The target is virginiamycin B lyase from Verrucomicrobiota, or possibly one domain of it. The site addressed by the binder, a nanobody (VHH), is a patch of β-strands and adjoining loops that carries several phenylalanines.

Target sequence: MPFSIANGPDGNIWFTQRFTQQIGKITPTGQFTFYPIPSTAEQIAPGFGNNLLFTEFGSNRVAKITTDGVVTESPEIPNSGPTGIVTGPSRQVWFLGYASNRVYRIAFSH

Starting nanobody: EVQLVESGGGLVQAGGSLRLSCVASGISPISGFMAWYRQPPGNERDWVATILFEKLRYADSVKGRFTVSRDNAKNTLYLQMNSLEPEDTATYYCWDVAGNIWGQGTLVTVSS

Here is the predicted structure of the unmutated complex.
């Protein structure tokens, strides 16, 4: 069963679930919290500040989620099919467009 | 579709032991992110234990008495329960967290 995890800046483990429209987190003591998201997340990674980044393969978007669960999506990036996502220098966000065979660089505001 | 089936529940005297099994169906269906929960009669489900790859976490109420293990060759998750107490009486569920799949549960009754 494929899934993605990341260390959150809040000390929790954040994770994706297959075929669901939610992002989960689990505390060091084992307590789960789930946040709804607009589309199923493919991969999740630490973001800048108090957020995480995730990719929406099916909707051709990337997004961020604050540690309190507030979601902000990019505009659609046509035919991208995003999978991998990471932060880079100069507050840049890099992601892999599987459907396009391209690497993208974008800037998310705080 | 993946299904999880728990077994090994039953009636046991206080101080006794039981080992629960959670068997996953299908080709290589076990995930690296599994959990045990329990639902005491008339109550909500309570977290018991989590295994994330090789990392184990336990609820304070069971720490030192319960042990989670996994046999990937058999697609099976185990919960070894020792020093059972009447408050451990519950229906025990396994949960594949990555797939969001719950088993149907196995009843454990601990008599005093």
């Amino acid at each position: 069963m494929p899934f993605s995890i990341a260390n959150g800046p809040d000390g929790n483990i954040w994770f994706t679930q297959r075929f669901t429209q939610q992002i989960g987190k689990i505390t060091p003591t084992g307590q789960f919290t789930f946040y709804p998201i607009p589309s199923t997340a493919e991969q999740i990674a630490p973001g800048f500040g108090n957020n995480l980044l995730f990719t929406e393969f099916g909707s051709n978007r990337v997004a961020k989620i604050t540690t309190d669960g507030v979601v902000t999506e990019s505009p659609e990036i046509p035919n991208s099919g995003p999978t991998g996502i990471v932060t880079g220098p100069s507050r840049q966000v890099w992601f892999l467009g599987y459907a396009s065979n391209r690497v993208y660089r974008i800037a998310f505001s705080h | 579709e993946v299904q999880l089936v728990e077994s090994g529940g039953g009636l046991v005297q206080a101080g006794g032991s039981l080992r629960l099994s959670c068997v996953a169906s299908g080709i290589s269906p076990i995930s690296g992110f599994m959990a045990w929960y329990r639902q005491p009669p008339g109550n909500e489900r309570d977290w018991v234990a989590t295994i994330l790859f090789e990392k184990l976490r336990y609820a304070d109420s069971v720490k030192g008495r319960f042990t989670v293990s996994r046999d990937n060759a058999k697609n099976t998750l185990y919960l070894q329960m020792n020093s059972l107490e009447p408050e451990d009486t519950a229906t025990y569920y396994c949960w594949d967290v990555a797939g969001n799949i719950w088993g149907q549960g196995t009843l454990v009754t601990v008599s005093s």

All structures and effects on binding described here are computed, not measured. Residues are numbered sequentially along each chain, not by an antibody scheme.

In the starting model, nanobody Phe33 (CDR1) sits among target Phe3, Phe15, Ile26 and Phe32, while Leu52 and Phe53 (CDR2) cover target Phe3. CDR3 runs from target Phe32 and Phe34 to the loop spanning Gln17 to Thr20. From the framework, Tyr37 meets target Phe32, and Trp47 meets target Thr29 and Gly30. This design is the first lead, and each variant is made from and compared with the current lead.

The first variant combines W95A, V97M and N100Y in CDR3 and is predicted to be damaging. In the lead, Trp95 lies against target Phe32 and Phe34, Val97 against Phe15 and Phe32, and Asn100 against Gln17 and Thr20. The variant cannot be placed reliably on the target. Removing an indole while enlarging two other side chains may spoil the fit, but the three effects cannot be separated.

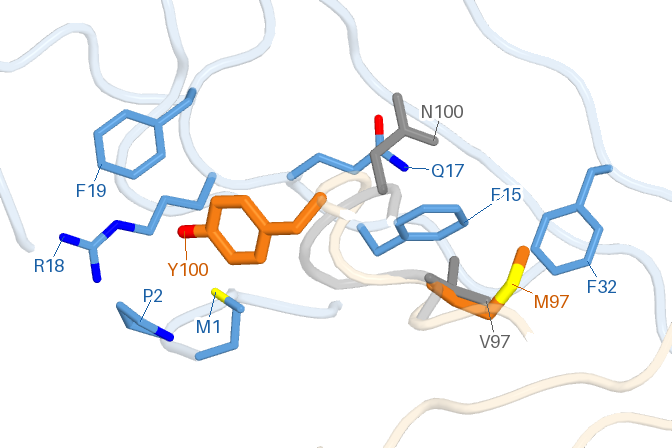
V97M and N100Y laid onto the lead's pose near target Phe15, Gln17, Arg18 and Phe32, with old side chains in gray, new ones in orange and target residues in blue. The close-ups each come from a single predicted structure, whose polar contacts are dashed; some don't hold up in repeat predictions, and the text doesn't count them.

A98G, also in CDR3, is predicted to be tolerated, with essentially no change. Deleting the methyl group removes a contact with target Phe3, which nanobody Ser31 now engages. The hydrogen bond to target Arg18 persists, as it joins two backbones and needs no side chain. The lead keeps Ala98.

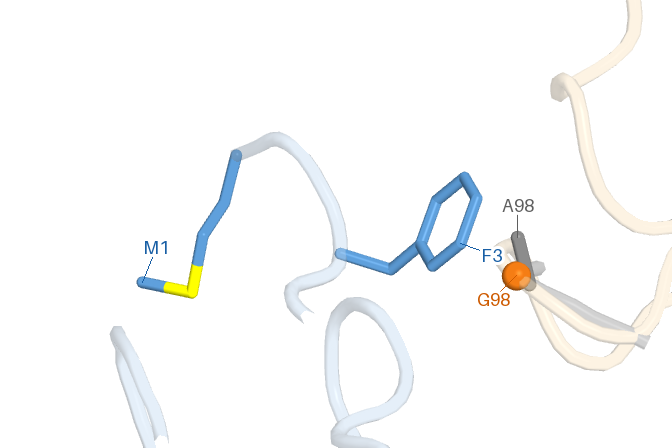
A98G with target Met1 and Phe3.

In CDR2, R57G is predicted to be damaging. Arg57 only grazes target Thr27 and Pro28, so its contacts do little to explain why the variant has no dependable pose. Glycine may make this stretch of backbone too flexible.

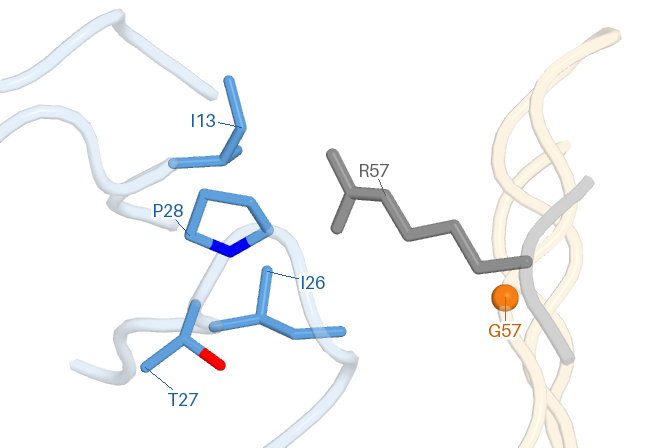
R57G with target Ile13, Ile26, Thr27 and Pro28.

The prediction for S31N, in CDR1, is that it is damaging. Ser31 makes only marginal contact with target Met1, and the placement of the asparagine variant is uncertain. The contacts offer no clear reason for the penalty.

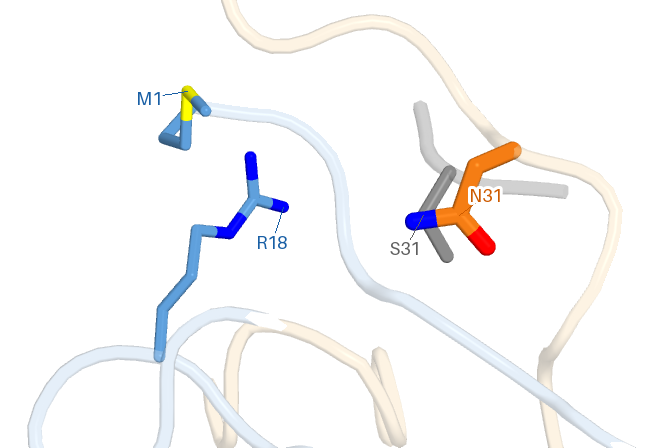
S31N beside target Met1 and Arg18.

The CDR2 mutation F53N is predicted to be damaging. Nanobody Phe53 rests on target Phe3, and no convincing pose emerges once it is replaced. A small polar amide is probably a poor substitute for a ring against this nonpolar partner.

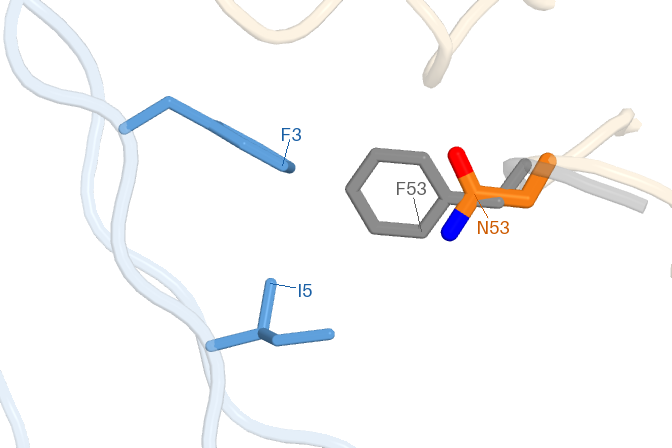
F53N with target Phe3 and Ile5.

In CDR1, F33V is predicted to have a damaging effect. Phe33 occupies the hydrophobic cluster of target Phe3, Phe15, Ile26 and Phe32, whereas the variant has no well-defined binding mode. Valine is nonpolar too, but its short, β-branched side chain may fail to reach across the cluster.

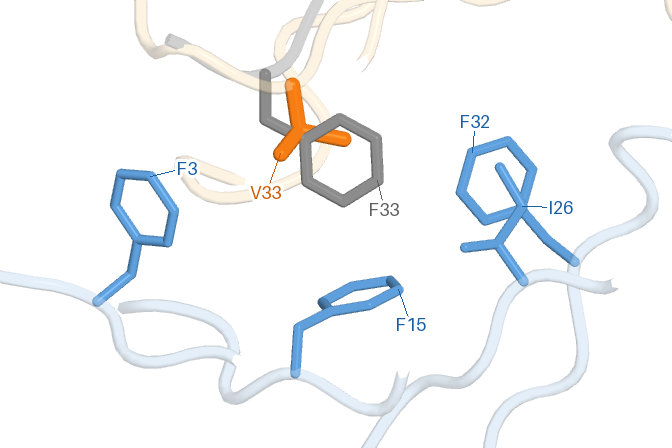
F33V among target Phe3, Phe15, Ile26 and Phe32.

The next variant, R57I in CDR2, is predicted to be advantageous. Where arginine skims target Thr27 and Pro28, isoleucine settles against Thr29 and Gly30, although nanobody Tyr37 loses its contact with target Phe32. A nonpolar side chain plausibly suits this uncharged loop better than a flexible, charged one that is costly to remove from water. The R57I variant becomes the current lead.

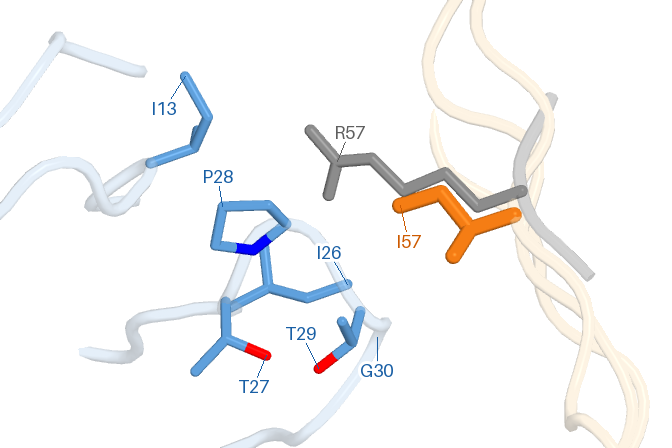
R57I with target Ile13 and the segment from Ile26 to Gly30.

Together, S28H (CDR1), I57W (CDR2) and G99N (CDR3) are predicted to be strongly advantageous. Trp57 retains the contacts with target Thr29 and Gly30, extends to Ile26 and forms a hydrogen bond to the backbone of Pro28. Nanobody position 28 has no persistent contact before or after, and Asn99 merely brushes target Arg18, as glycine did, and Phe19. Tryptophan, with its broad ring and NH donor, is the likeliest source of the gain, though this variant does not isolate it. All three mutations pass into the current lead.

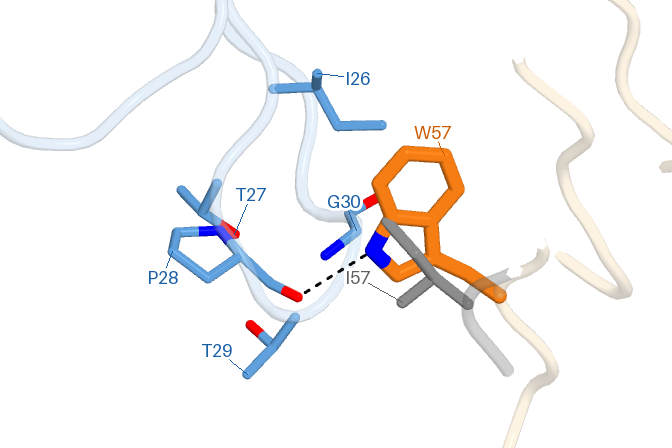
I57W against target Ile26, Thr27, Pro28, Thr29 and Gly30.

A variant carrying W95Q, V97Y and A98D in CDR3 is predicted to be severely damaging. The original residues cover target Phe3, Phe15, Phe32 and Phe34, and the backbones of Val97 and Ala98 hydrogen-bond to target Gln17 and Arg18, respectively. No trustworthy pose is obtained for the variant. Lost aromatic surface at 95, crowding at 97 and a charge beside a phenyl ring at 98 could each contribute.

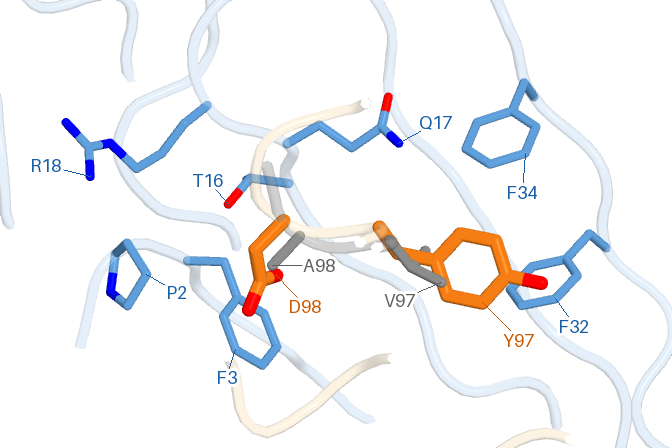
V97Y and A98D laid onto the lead's pose near target Phe3, Gln17, Arg18, Phe32 and Phe34.

N99S, in CDR3, is predicted to be tolerated, performing about as well as the lead. Asparagine lightly touches target Arg18 and Phe19, and serine just reaches Arg18. Neither side chain appears to contribute much, and Asn99 is retained.

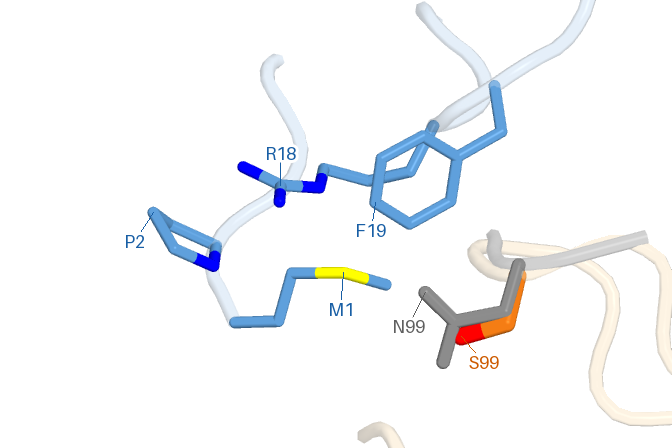
N99S with target Met1, Pro2, Arg18 and Phe19.

Exchanging one CDR2 aromatic for another, W57F, is predicted to be highly damaging. Phenylalanine still lies along target Ile26, Pro28, Thr29 and Gly30, and nanobody Lys55 gains a contact with target Ile13, but the hydrogen bond to the Pro28 backbone disappears. A phenyl ring has no donor, which suggests that this bond, perhaps with the larger indole surface, accounts for much of the value of Trp57.

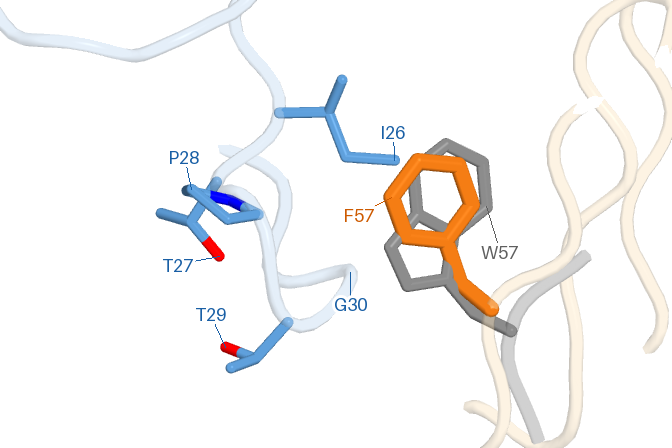
W57F along the target segment from Ile26 to Gly30.

On its own, the CDR3 mutation V97M is predicted to be strongly damaging. Val97 fits against target Phe15 and Phe32 while its backbone bonds to Gln17, and with methionine the complex is no longer modelled with confidence. Since both residues are hydrophobic, shape is the probable cause: a longer chain may push the loop away from its hydrogen-bonding partners.

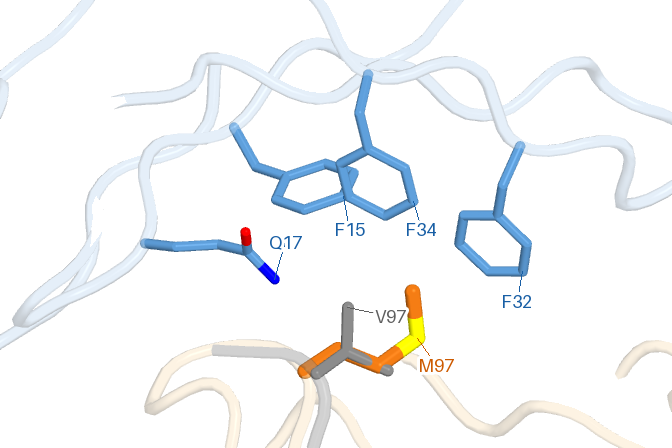
V97M with target Phe15, Gln17, Phe32 and Phe34.

Combining G32N in CDR1 with L56I and W57L in CDR2 is predicted to be very damaging. Leu57 only skims target Pro28 and Gly30, lacking both the close packing and the hydrogen bond of tryptophan. Asn32 loses the faint contact of glycine with target Phe3, and position 56 has no steady partner in either form. Nanobody Trp47 and Thr50 gain contacts with target Thr29 and Ile26, while Leu52 leaves target Ile13. Loss of Trp57 is a plausible main cause given W57F, but the other mutations may add to it.

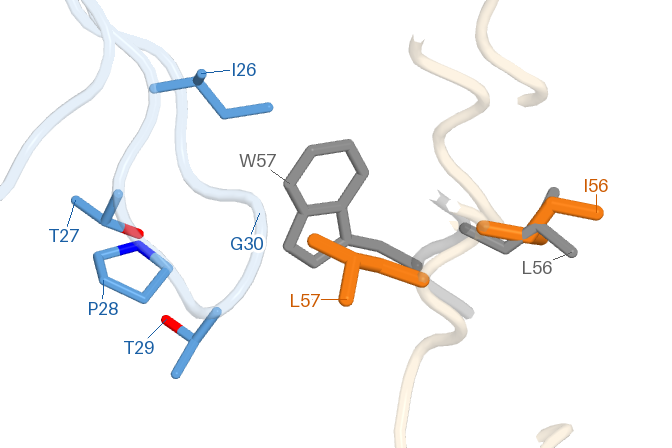
W57L and L56I near the target segment from Ile26 to Gly30.

The variant with F33G, F53Y and N99H, one in each CDR, is predicted to be severely damaging. Its position on the target is unresolved. Glycine removes the side chain that fills the target's hydrophobic cluster, tyrosine adds a hydroxyl near target Phe3, and histidine replaces a peripheral residue. The emptied cluster is the most likely explanation, in line with F33V, although the effects are confounded.

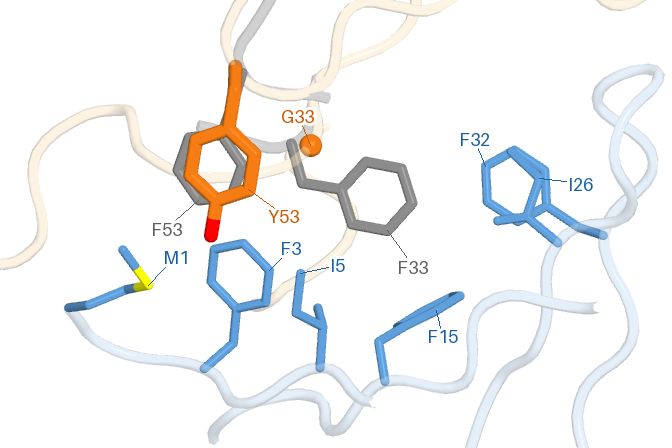
F33G and F53Y laid onto the lead's pose near target Phe3, Ile5, Phe15, Ile26 and Phe32.

F33L, in CDR1, is predicted to be advantageous. Leucine reaches the same target residues as phenylalanine: Phe3, Phe15, Ile26 and Phe32. In addition, nanobody Ala35 now meets target Phe32, Trp47 meets Gln31, and Thr50 hydrogen-bonds to the backbone of target Gly30. Longer than valine but less bulky than phenylalanine, leucine may fill the cluster while letting its neighbours approach more closely. The mutation joins the current lead.

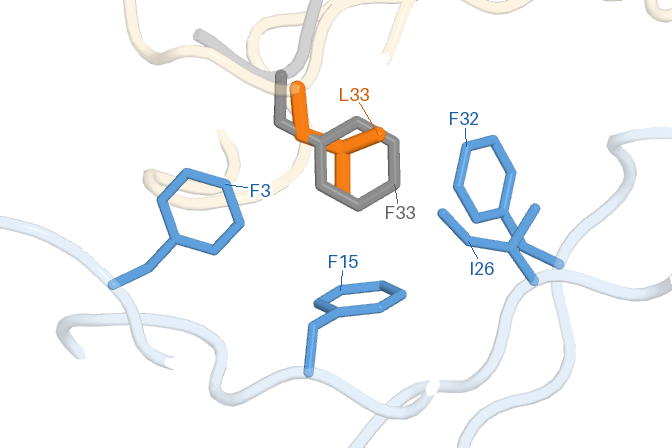
F33L among target Phe3, Phe15, Ile26 and Phe32.

In CDR2, F53W is predicted to be tolerated, with no appreciable difference. Either ring rests on target Phe3, and the larger one finds no additional partner. Phe53 stays.

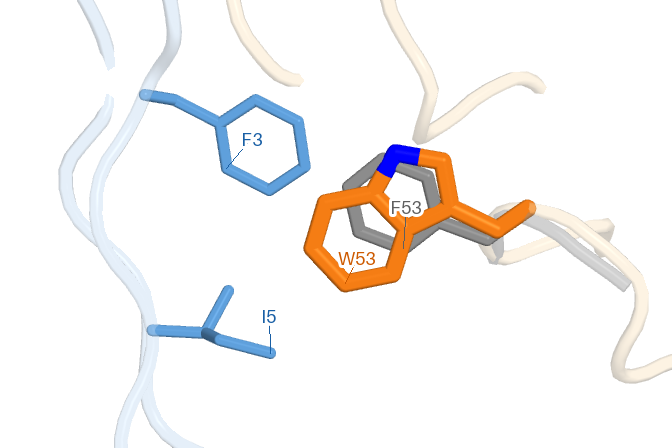
F53W with target Phe3 and Ile5.

The best design overall carries S28H, F33L, R57W and G99N relative to the start. It is predicted to be far superior to the starting nanobody, and its interface is modelled with confidence.

Final nanobody: EVQLVESGGGLVQAGGSLRLSCVASGIHPISGLMAWYRQPPGNERDWVATILFEKLWYADSVKGRFTVSRDNAKNTLYLQMNSLEPEDTATYYCWDVANNIWGQGTLVTVSS

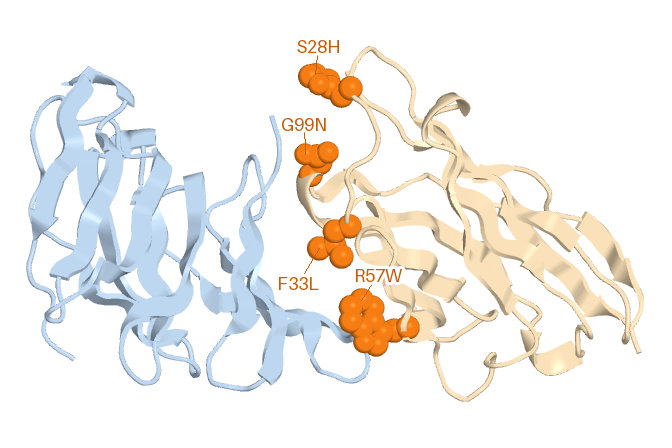
The final complex, with the target in pale blue, the nanobody in pale orange and the side chains that differ from the start as orange spheres.

Against this target, the predictions favor a binder that covers the phenylalanine-rich patch with closely fitted nonpolar side chains and hydrogen-bonds to the flanking loops. Nanobody position 57 is best served by tryptophan, which both covers the target segment from Ile26 to Gly30 and bonds to the Pro28 backbone. Position 33 calls for a hydrophobic residue with enough reach, with leucine preferred to phenylalanine, and position 53 accepts phenylalanine or tryptophan over target Phe3. In CDR3, the models favor a compact valine at 97 and a small residue at 98, preserving the backbone bonds to target Gln17 and Arg18. Trp95, over target Phe32 and Phe34, appears worth keeping, although it is changed only in combination, while position 99 takes asparagine or serine about equally. The predictions argue against replacing Trp57 even with phenylalanine, shortening position 33 to valine, placing a small polar residue at 53, lengthening Val97 or introducing asparagine at 31.